# Fitting a minibinder to the helical face of HxsD

Our target is HxsD, a His-Xaa-Ser system protein from Bacteroidales. The site is a helical stretch toward the C-terminal end of the sequence shown, where hydrophobic side chains lie among charged ones.

Here is the target: MTDFRKIAENFIRFSVDTQIYNDTVISKVLYWLTDSYLISRNTSTDTIQSIELKKKEGIFIQEEIDQLERKLNQDFIDYKVRDIVGQETHNIRDILYVKAFANNDEFEDYMLTGE

And here is the starting minibinder: SNDLEELKEKFEYAKKLAKKKGKYSILKKLIFNRIEKVIKLWEMLPYIPEETKKGIKEFISVIDETIKLLENQ

This is the structural model for those sequences.
């Protein structure tokens, strides 16, 4: 998460590198904000998504902005880690299921050829 | 919590068992490199949130399944 700043009294913008954070991770991080903010997601470049948070009522005070920035930084890391662990868990289980249905020679040949 | 240490201990046992069974080279390419990636990722974090600890327990179960498969060979 980069370029986190207030752009109006009730409006915050930040950027997310989509090569690091896929759409699932971004959506999970933003889900918890939908009760408090109007959220807009825009493609800025092929690898950057611009995200805007509009406060539904009132204006941002600095303490709130600082807490939001810390929370978002932490949540992006947290959901990225969960996404990686989930992917590797799934990948290993797929490999184990192939092994359960094939003898050792077929399993080895299949995995080495990438089929 | 000691879930990361449990993961590491089971990983070392799985590697020893794979070597004993003559399967280490194959399992390193397919499974063990993925486990090592997860361990290194967890070691880089200053803390582990409760929701993320659930992911460790799921991942430990995959190592247990790998060990069980090797023991039945």
């Amino acid at each position: 998460m980069t370029d986190f700043r207030k752009i109006a009294e009730n409006f915050i913008r930040f950027s997310v590198d989509t090569q690091i954070y896929n759409d699932t991770v971004i959506s999970k991080v933003l889900y918890w904000l939908t009760d408090s903010y109007l959220i807009s997601r825009n493609t800025s470049t092929d690898t950057i998504q611009s995200i805007e948070l509009k406060k539904k009522e009132g204006i941002f005070i600095q303490e709130e902005i600082d807490q939001l920035e810390r929370k978002l930084n932490q949540d992006f890391i947290d959901y990225k880690v969960r996404d990686i662990v989930g992917q590797e868990t799934h990948n290993i289980r797929d490999i184990l299921y192939v092994k359960a249905f094939a003898n050792n020679d077929e399993f080895e040949d299949y995995m080495l050829t990438g089929e | 919590s000691n879930d990361l240490e449990e993961l590491k201990e089971k990983f070392e046992y799985a590697k020893k068992l794979a070597k004993k069974k003559g399967k280490y080279s194959i399992l390193k390419k397919l499974i063990f490199n993925r486990i090592e990636k997860v361990i290194k990722l967890w070691e880089m974090l200053p803390y582990i949130p409760e929701e993320t600890k659930k992911g460790i327990k799921e991942f430990i179960s995959v190592i247990d399944e790998t060990i069980k498969l090797l023991e039945n060979q």

All the structures and changes in binding we will discuss come from computation, and none from measurement.

The binder meets the target mainly through its second and third helices and the loop between them. It has 73 residues, so every number from 74 upward belongs to the target. We compare each variant with the parent, the best design so far.

## Around the target's Glu88 and Arg93

We begin with L30N, L45V and F59E. In the binder, Leu30 on helix 2 rests against the target's Ile95, Phe107 and Met111. Leu45 in the loop touches Val81, and Phe59 on helix 3 covers Glu88, Thr89 and Ile92. This variant is predicted to bind far worse, and no reliable complex emerges. Two hydrophobic side chains have become polar, one of them putting an acid near Glu88. That is plausibly costly, but we cannot divide the blame.

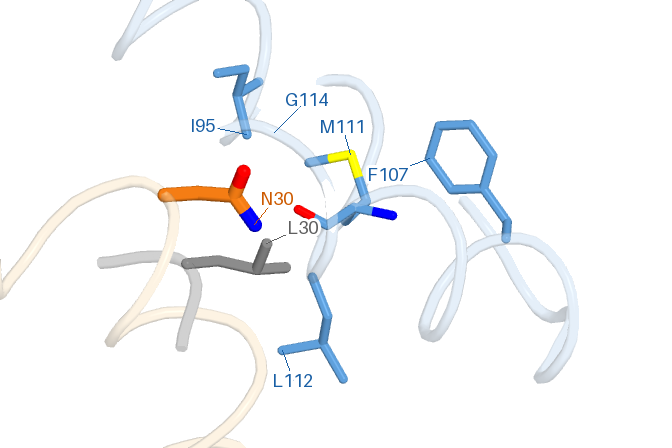
L30N near the target's Ile95, Phe107 and Met111, with the old side chain gray, the new one orange and target residues blue. In every panel, a dashed line is a polar contact in that particular model; some don't hold up in repeat predictions, and the text doesn't count them.

Next come E65R and T66I, on helix 3. Glu65 forms a salt bridge with the target's Arg93, while Thr66 only grazes Ile92 and Leu96. Predicted affinity falls steeply, and again the binder's placement is uncertain. Facing one arginine with another could turn attraction into repulsion, though the isoleucine may contribute too.

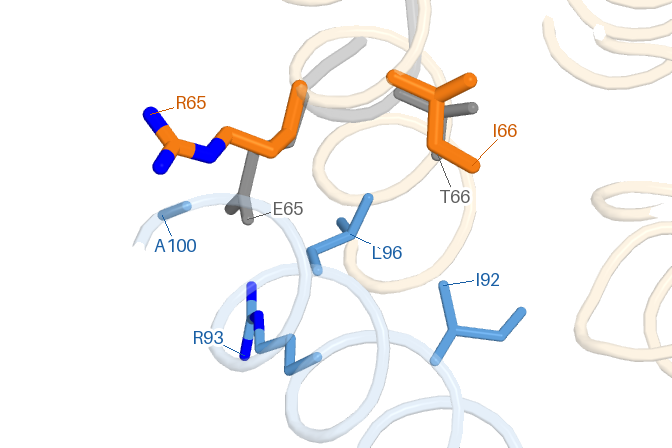
E65R and T66I laid onto the parent's pose, with the target's Ile92, Arg93 and Leu96.

Now take F59Y with E65G, changing the ring over Glu88, Thr89 and Ile92 and the acid paired with Arg93. The combination is expected to hurt badly, and it yields no trustworthy structure. Glycine gives up the salt bridge and tends to loosen helices, while tyrosine adds a hydroxyl that needs room and a partner. Either could be responsible.

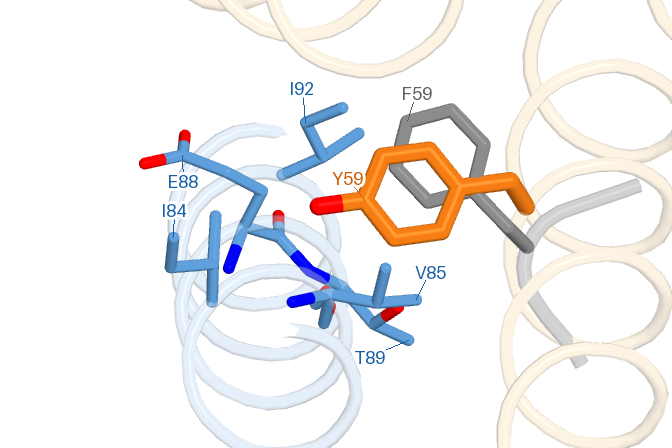
F59Y laid onto the parent's pose, near the target's Glu88, Thr89 and Ile92.

Back on helix 2, we try L30E and R34E. Leu30 has its hydrophobic contacts with Ile95, Phe107 and Met111. Arg34 lies along Glu88, Asn91 and Ile92, and makes a salt bridge to Glu88. Binding is predicted to be much worse, with no dependable pose to inspect. We can infer two possible problems: a charge on a hydrophobic patch, and an acid facing an acid.

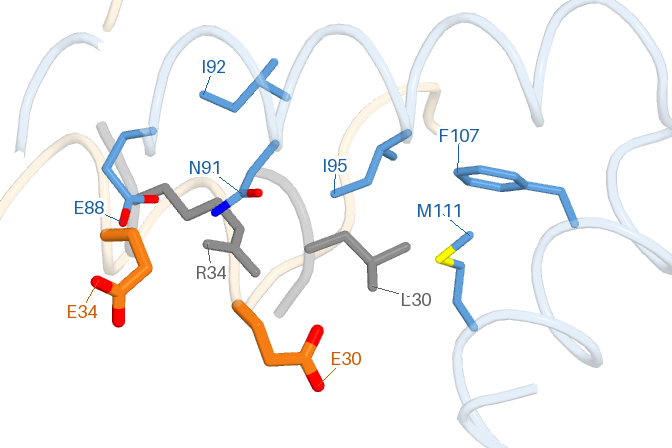
R34E and L30E laid onto the parent's pose, with the target's Glu88, Ile95, Phe107 and Met111.

The next variant pairs K23S with K37E. Lys23, in the loop before helix 2, just brushes the target's Asn104, and Lys37 on that helix forms another salt bridge to Glu88. Predicted affinity rises, and this becomes the parent. Ser23 lightly touches Lys99, and Glu37 has no lasting target contact. Elsewhere, the binder's Ile26 gains Phe107, Ile35 gains Ile92 and Leu41 gains Lys80, while a few contacts disappear. Better overall seating may outweigh the lost salt bridge, but we cannot credit either mutation alone.

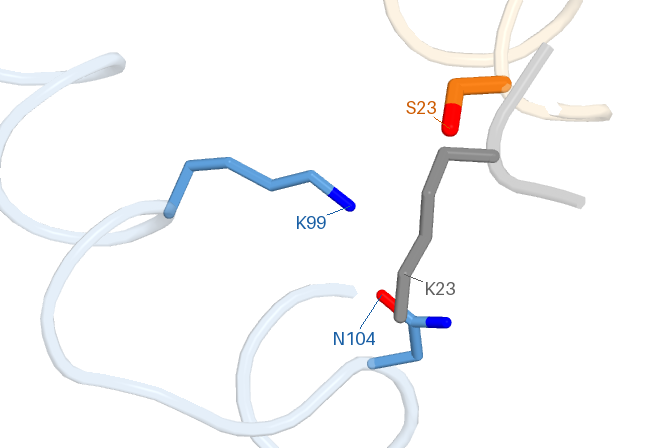
K23S with the target's Lys99 and Asn104.

## The loops and the flanks of the site

On this parent we make Y47K and T66I. Tyr47, in the loop after helix 2, leans on the target's Gln74 and shares a backbone hydrogen bond with it. Thr66 sits against Leu96. The variant is predicted to bind much worse. Lys47 finds no consistent partner, and Ile66 still meets Leu96. Losing the hold on Gln74 may matter, although the two mutations are confounded.

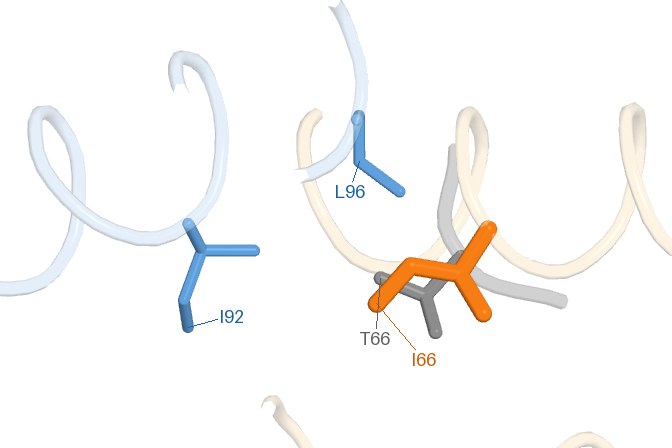
T66I beside the target's Ile92 and Leu96.

What about S23K alone, restoring lysine where serine skims Lys99? Predicted affinity drops sharply. Lys23 makes no stable contact, Ile26 loses Phe107, and both Ile31 and Thr66 lose Leu96. So serine is favored in this background, perhaps because it lets this end of the binder settle. The local contacts are too faint to say more.

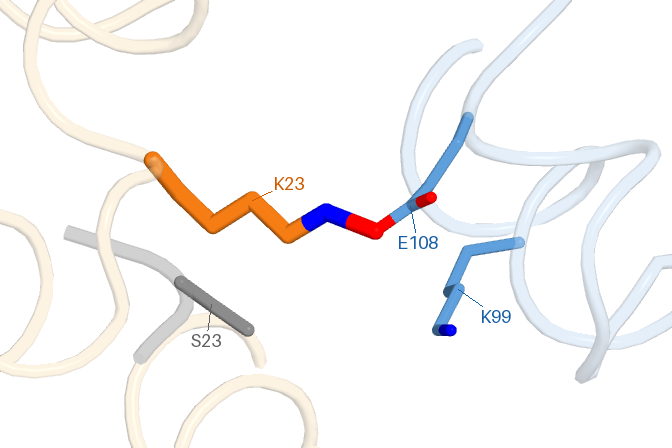
S23K with the target's Lys99 and Glu108.

Now we combine R34L and P46S. Arg34 touches Ile92 and keeps its salt bridge to Glu88, while Pro46, in the loop, hardly reaches Gln74. Together they are expected to hurt a great deal. Leu34 lies against Ile84 and Glu88, and Ser46 hydrogen-bonds to Gln74, including through the backbone. But the salt bridge is gone, as are binder contacts with Ile95, Phe107 and Met111. The new bonds apparently do not compensate.

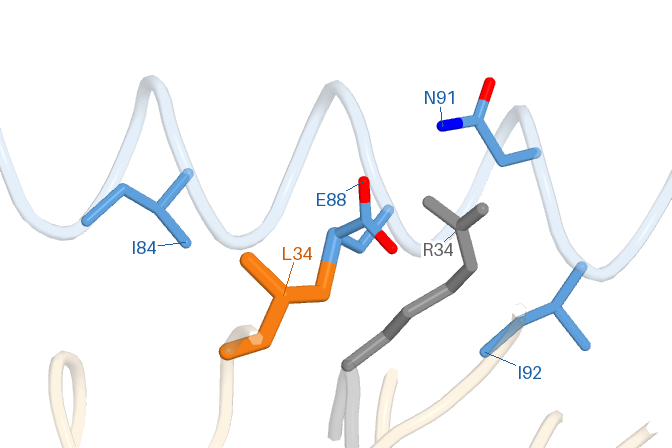
R34L among the target's Ile84, Glu88, Asn91 and Ile92.

We then test R34L by itself, replacing the same arginine at Glu88 and Ile92. This too is predicted to bind far worse, and the complex cannot be placed with confidence. With Lys37 already replaced, this particular parent may depend on Arg34 to pair with Glu88.

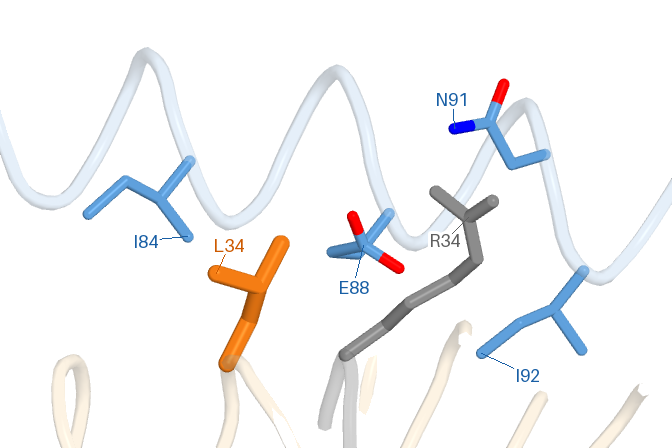
R34L shown with the target's Ile84, Glu88, Asn91 and Ile92.

## Along the target's helix, from Asp78 to Lys99

W42V changes the large ring on helix 2 that lies over the target's Val81 and Val85. The variant is predicted to bind better, and we carry it forward as the parent. Val42 only just reaches those valines, and Leu41 loses Lys80 and Val81. However, Leu45 now meets Val81, Thr52 meets Arg82 and Phe59 meets Ile92. A reasonable inference is that the smaller side chain lets other parts of the binder close in.

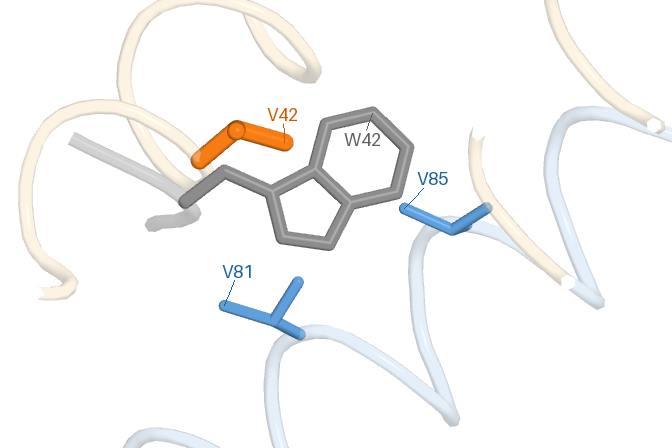
W42V opposite the target's Val81 and Val85.

Next are L45I and L69A. Leu45 spans the target's Ile77, Asp78 and Val81, and Leu69 on helix 3 rests on Lys99. Predicted affinity falls. Ile45 keeps only Val81, and Ala69 makes just a glancing contact with Leu96. Both replacements cover less of the target, so either could account for the loss.

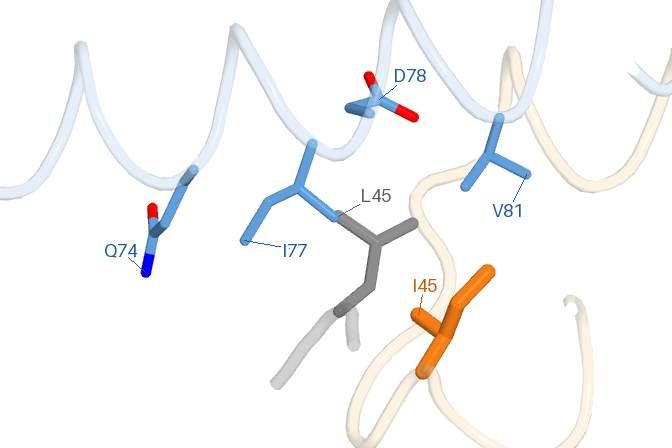
L45I with the target's Ile77, Asp78 and Val81.

We move to L30F, R34G and P49M. In this parent, Leu30 touches Ile95, Arg34 contacts Asn91 and Ile92 and pairs with Glu88, and Pro49 in the loop sits on Asp78. The set is expected to hurt. Phe30 meets Met111 instead, Gly34 scarcely touches Glu88, and Met49 stays on Asp78, adding a backbone hydrogen bond. The binder's Glu37 also comes close to Glu88. Two acids without the arginine may be unfavorable, though no mutation is isolated here.

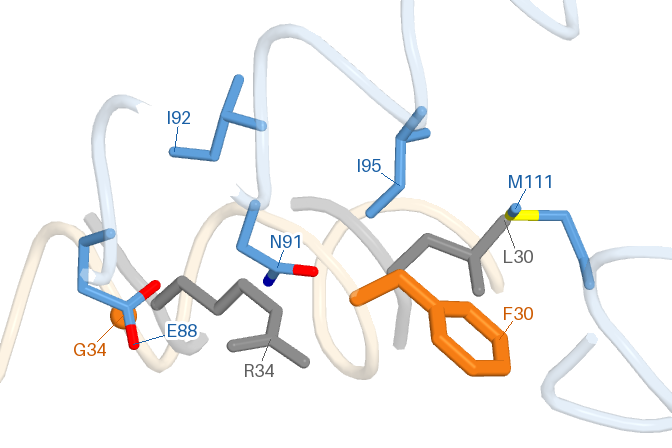
L30F and R34G with the target's Glu88, Ile92, Ile95 and Met111.

Here is T66I on its own, at the threonine facing Leu96. Binding is predicted to be much worse. Ile66 keeps that contact, while Leu69 shifts from Lys99 to Leu96. Extra bulk or the missing hydroxyl may disturb helix 3, but the contacts do not explain so large a loss. This mutation could also have contributed in both earlier variants that carried it.

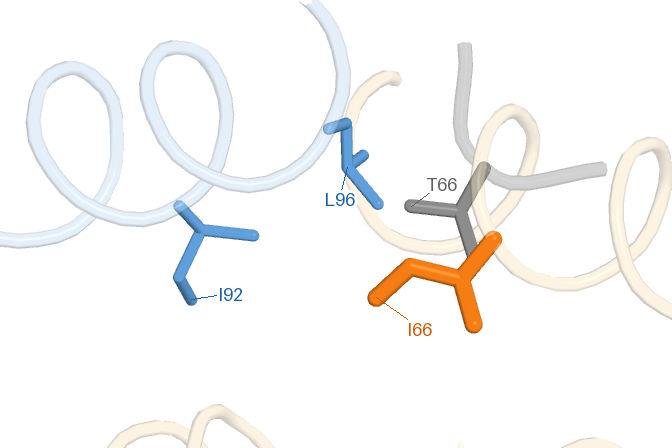
T66I next to the target's Ile92 and Leu96.

One turn along, L69M replaces the leucine lying against Lys99. Predicted affinity is essentially unchanged, so the parent stays. Met69 reaches both Leu96 and Lys99, while Thr66 loses Leu96. The position seems to tolerate another long hydrophobic side chain, with gain and loss roughly balancing.

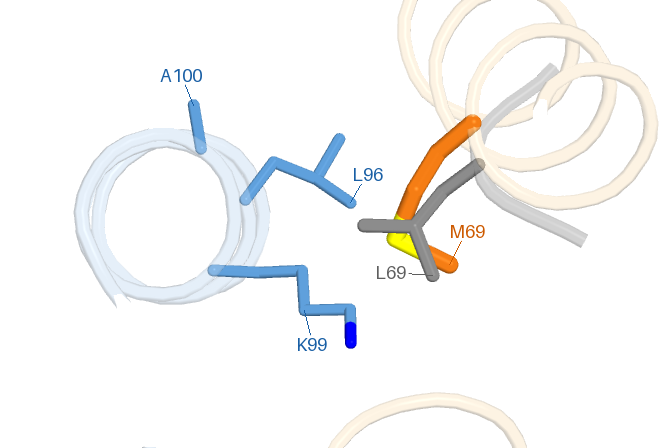
L69M with the target's Leu96, Lys99 and Ala100.

P49A changes the loop proline resting on Asp78. This is expected to hurt severely. Ala49 makes only faint contact with Asp78 and Arg82. Proline restricts the backbone, so it may shape the loop as well as touching the target.

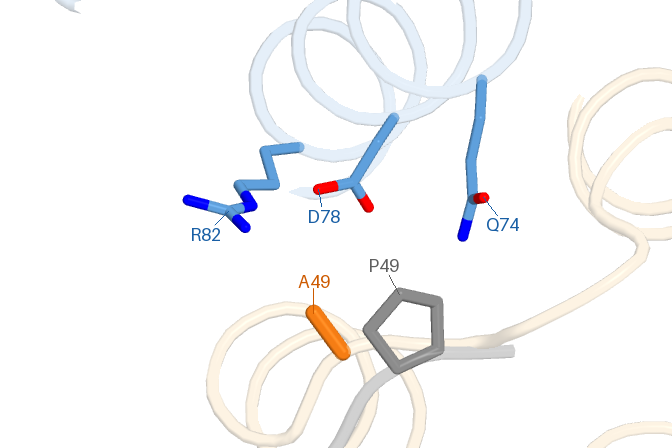
P49A near the target's Gln74, Asp78 and Arg82.

## Across the whole interface

Now we put S23K, R34L and P46S together. Ser23 has no regular target contact, Arg34 has its salt bridge to Glu88 and touches Asn91 and Ile92, and Pro46 rests on Gln74. The variant is predicted to bind better and becomes the parent. Lys23 grazes Glu108, Leu34 lies against Glu88, and Ser46 hydrogen-bonds to Gln74. Leu27 takes over Ile95 from Leu30 and Ile31, while Val38 gains Val85 and Leu41 gains Lys80.

All three mutations appeared in variants with much lower predicted affinity, but those still had Trp42. Val42 may permit a fit in which serine's hydrogen bonds pay off, or the three may need one another. We cannot separate these explanations.

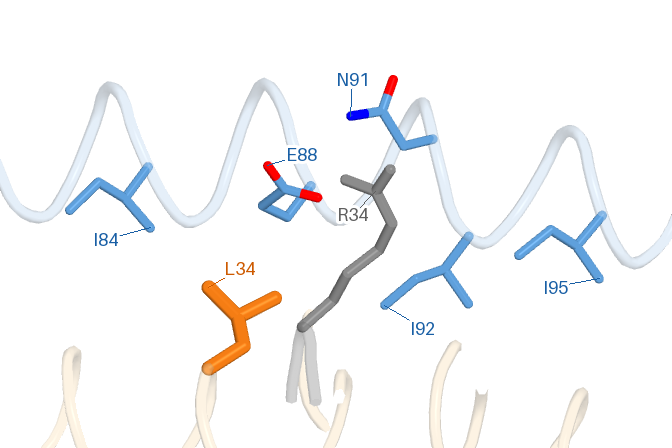
R34L with the target's Glu88, Asn91, Ile92 and Ile95.

T66W replaces the threonine, which now sits against Ile92, with tryptophan. Predicted affinity plunges. Trp66 reaches Leu96 and Ala100, but the binder shifts: Leu27 loses Ile95, Thr52 loses Arg82 and Ile56 loses Val81. As with isoleucine, a larger, less polar side chain seems to fit poorly here.

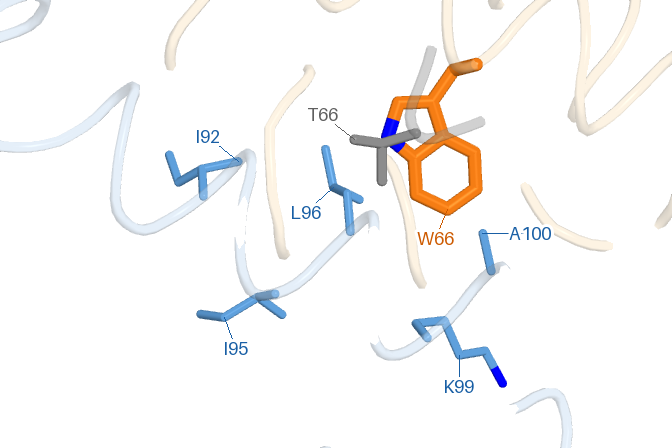
T66W among the target's Ile92, Leu96, Lys99 and Ala100.

## What this surface wants

Our best design carries R34L, K37E, W42V and P46S, with position 23 back to lysine. It is predicted to bind far better than the start, with a confidently modelled interface.

Its sequence is: SNDLEELKEKFEYAKKLAKKKGKYSILKKLIFNLIEEVIKLVEMLSYIPEETKKGIKEFISVIDETIKLLENQ

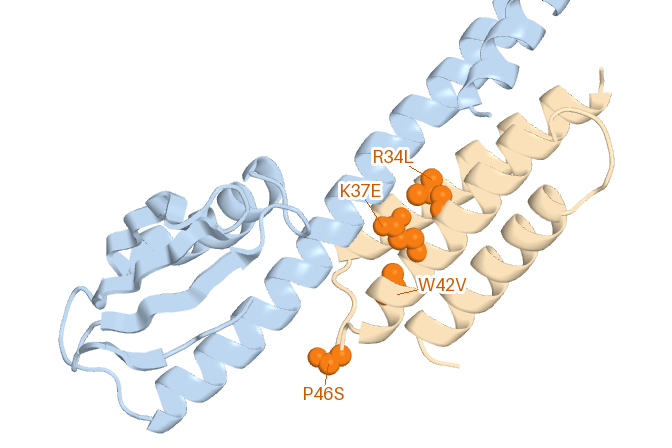
The final complex, with the target pale blue, the binder pale orange and side chains that differ from the start as orange spheres.

The predictions favor a hydrophobic center with polar edges. The binder's Val38, Leu41, Val42, Ile56 and Phe59 cover the target's Val81 and Val85, with valine preferred to tryptophan at 42. Val62, Ile63 and Thr66 meet Ile92, Leu27 meets Ile95, and Tyr24 meets Phe107. Position 69, facing Leu96 and Lys99, takes leucine or methionine.

At one edge, Leu45 and Pro49 lie on the target's Asp78, and Ser46 hydrogen-bonds to Gln74. Along helix 3, the acids Glu51 and Glu58 pair with the target's Arg82 and Arg93, and Thr52 hydrogen-bonds to Asp78 and Arg82. Several of these binder positions were never mutated, so their support is only the modelled structure.

The clearest things to avoid, by these predictions, are isoleucine or tryptophan at 66 and alanine at 49. Polar replacements at 30 and 59, and losing the acid at 65, also look risky, though they were tested only in combinations. Positions 23 and 34 depend on context: lysine and leucine there are favored only as a set with Ser46, on a binder that already has Val42.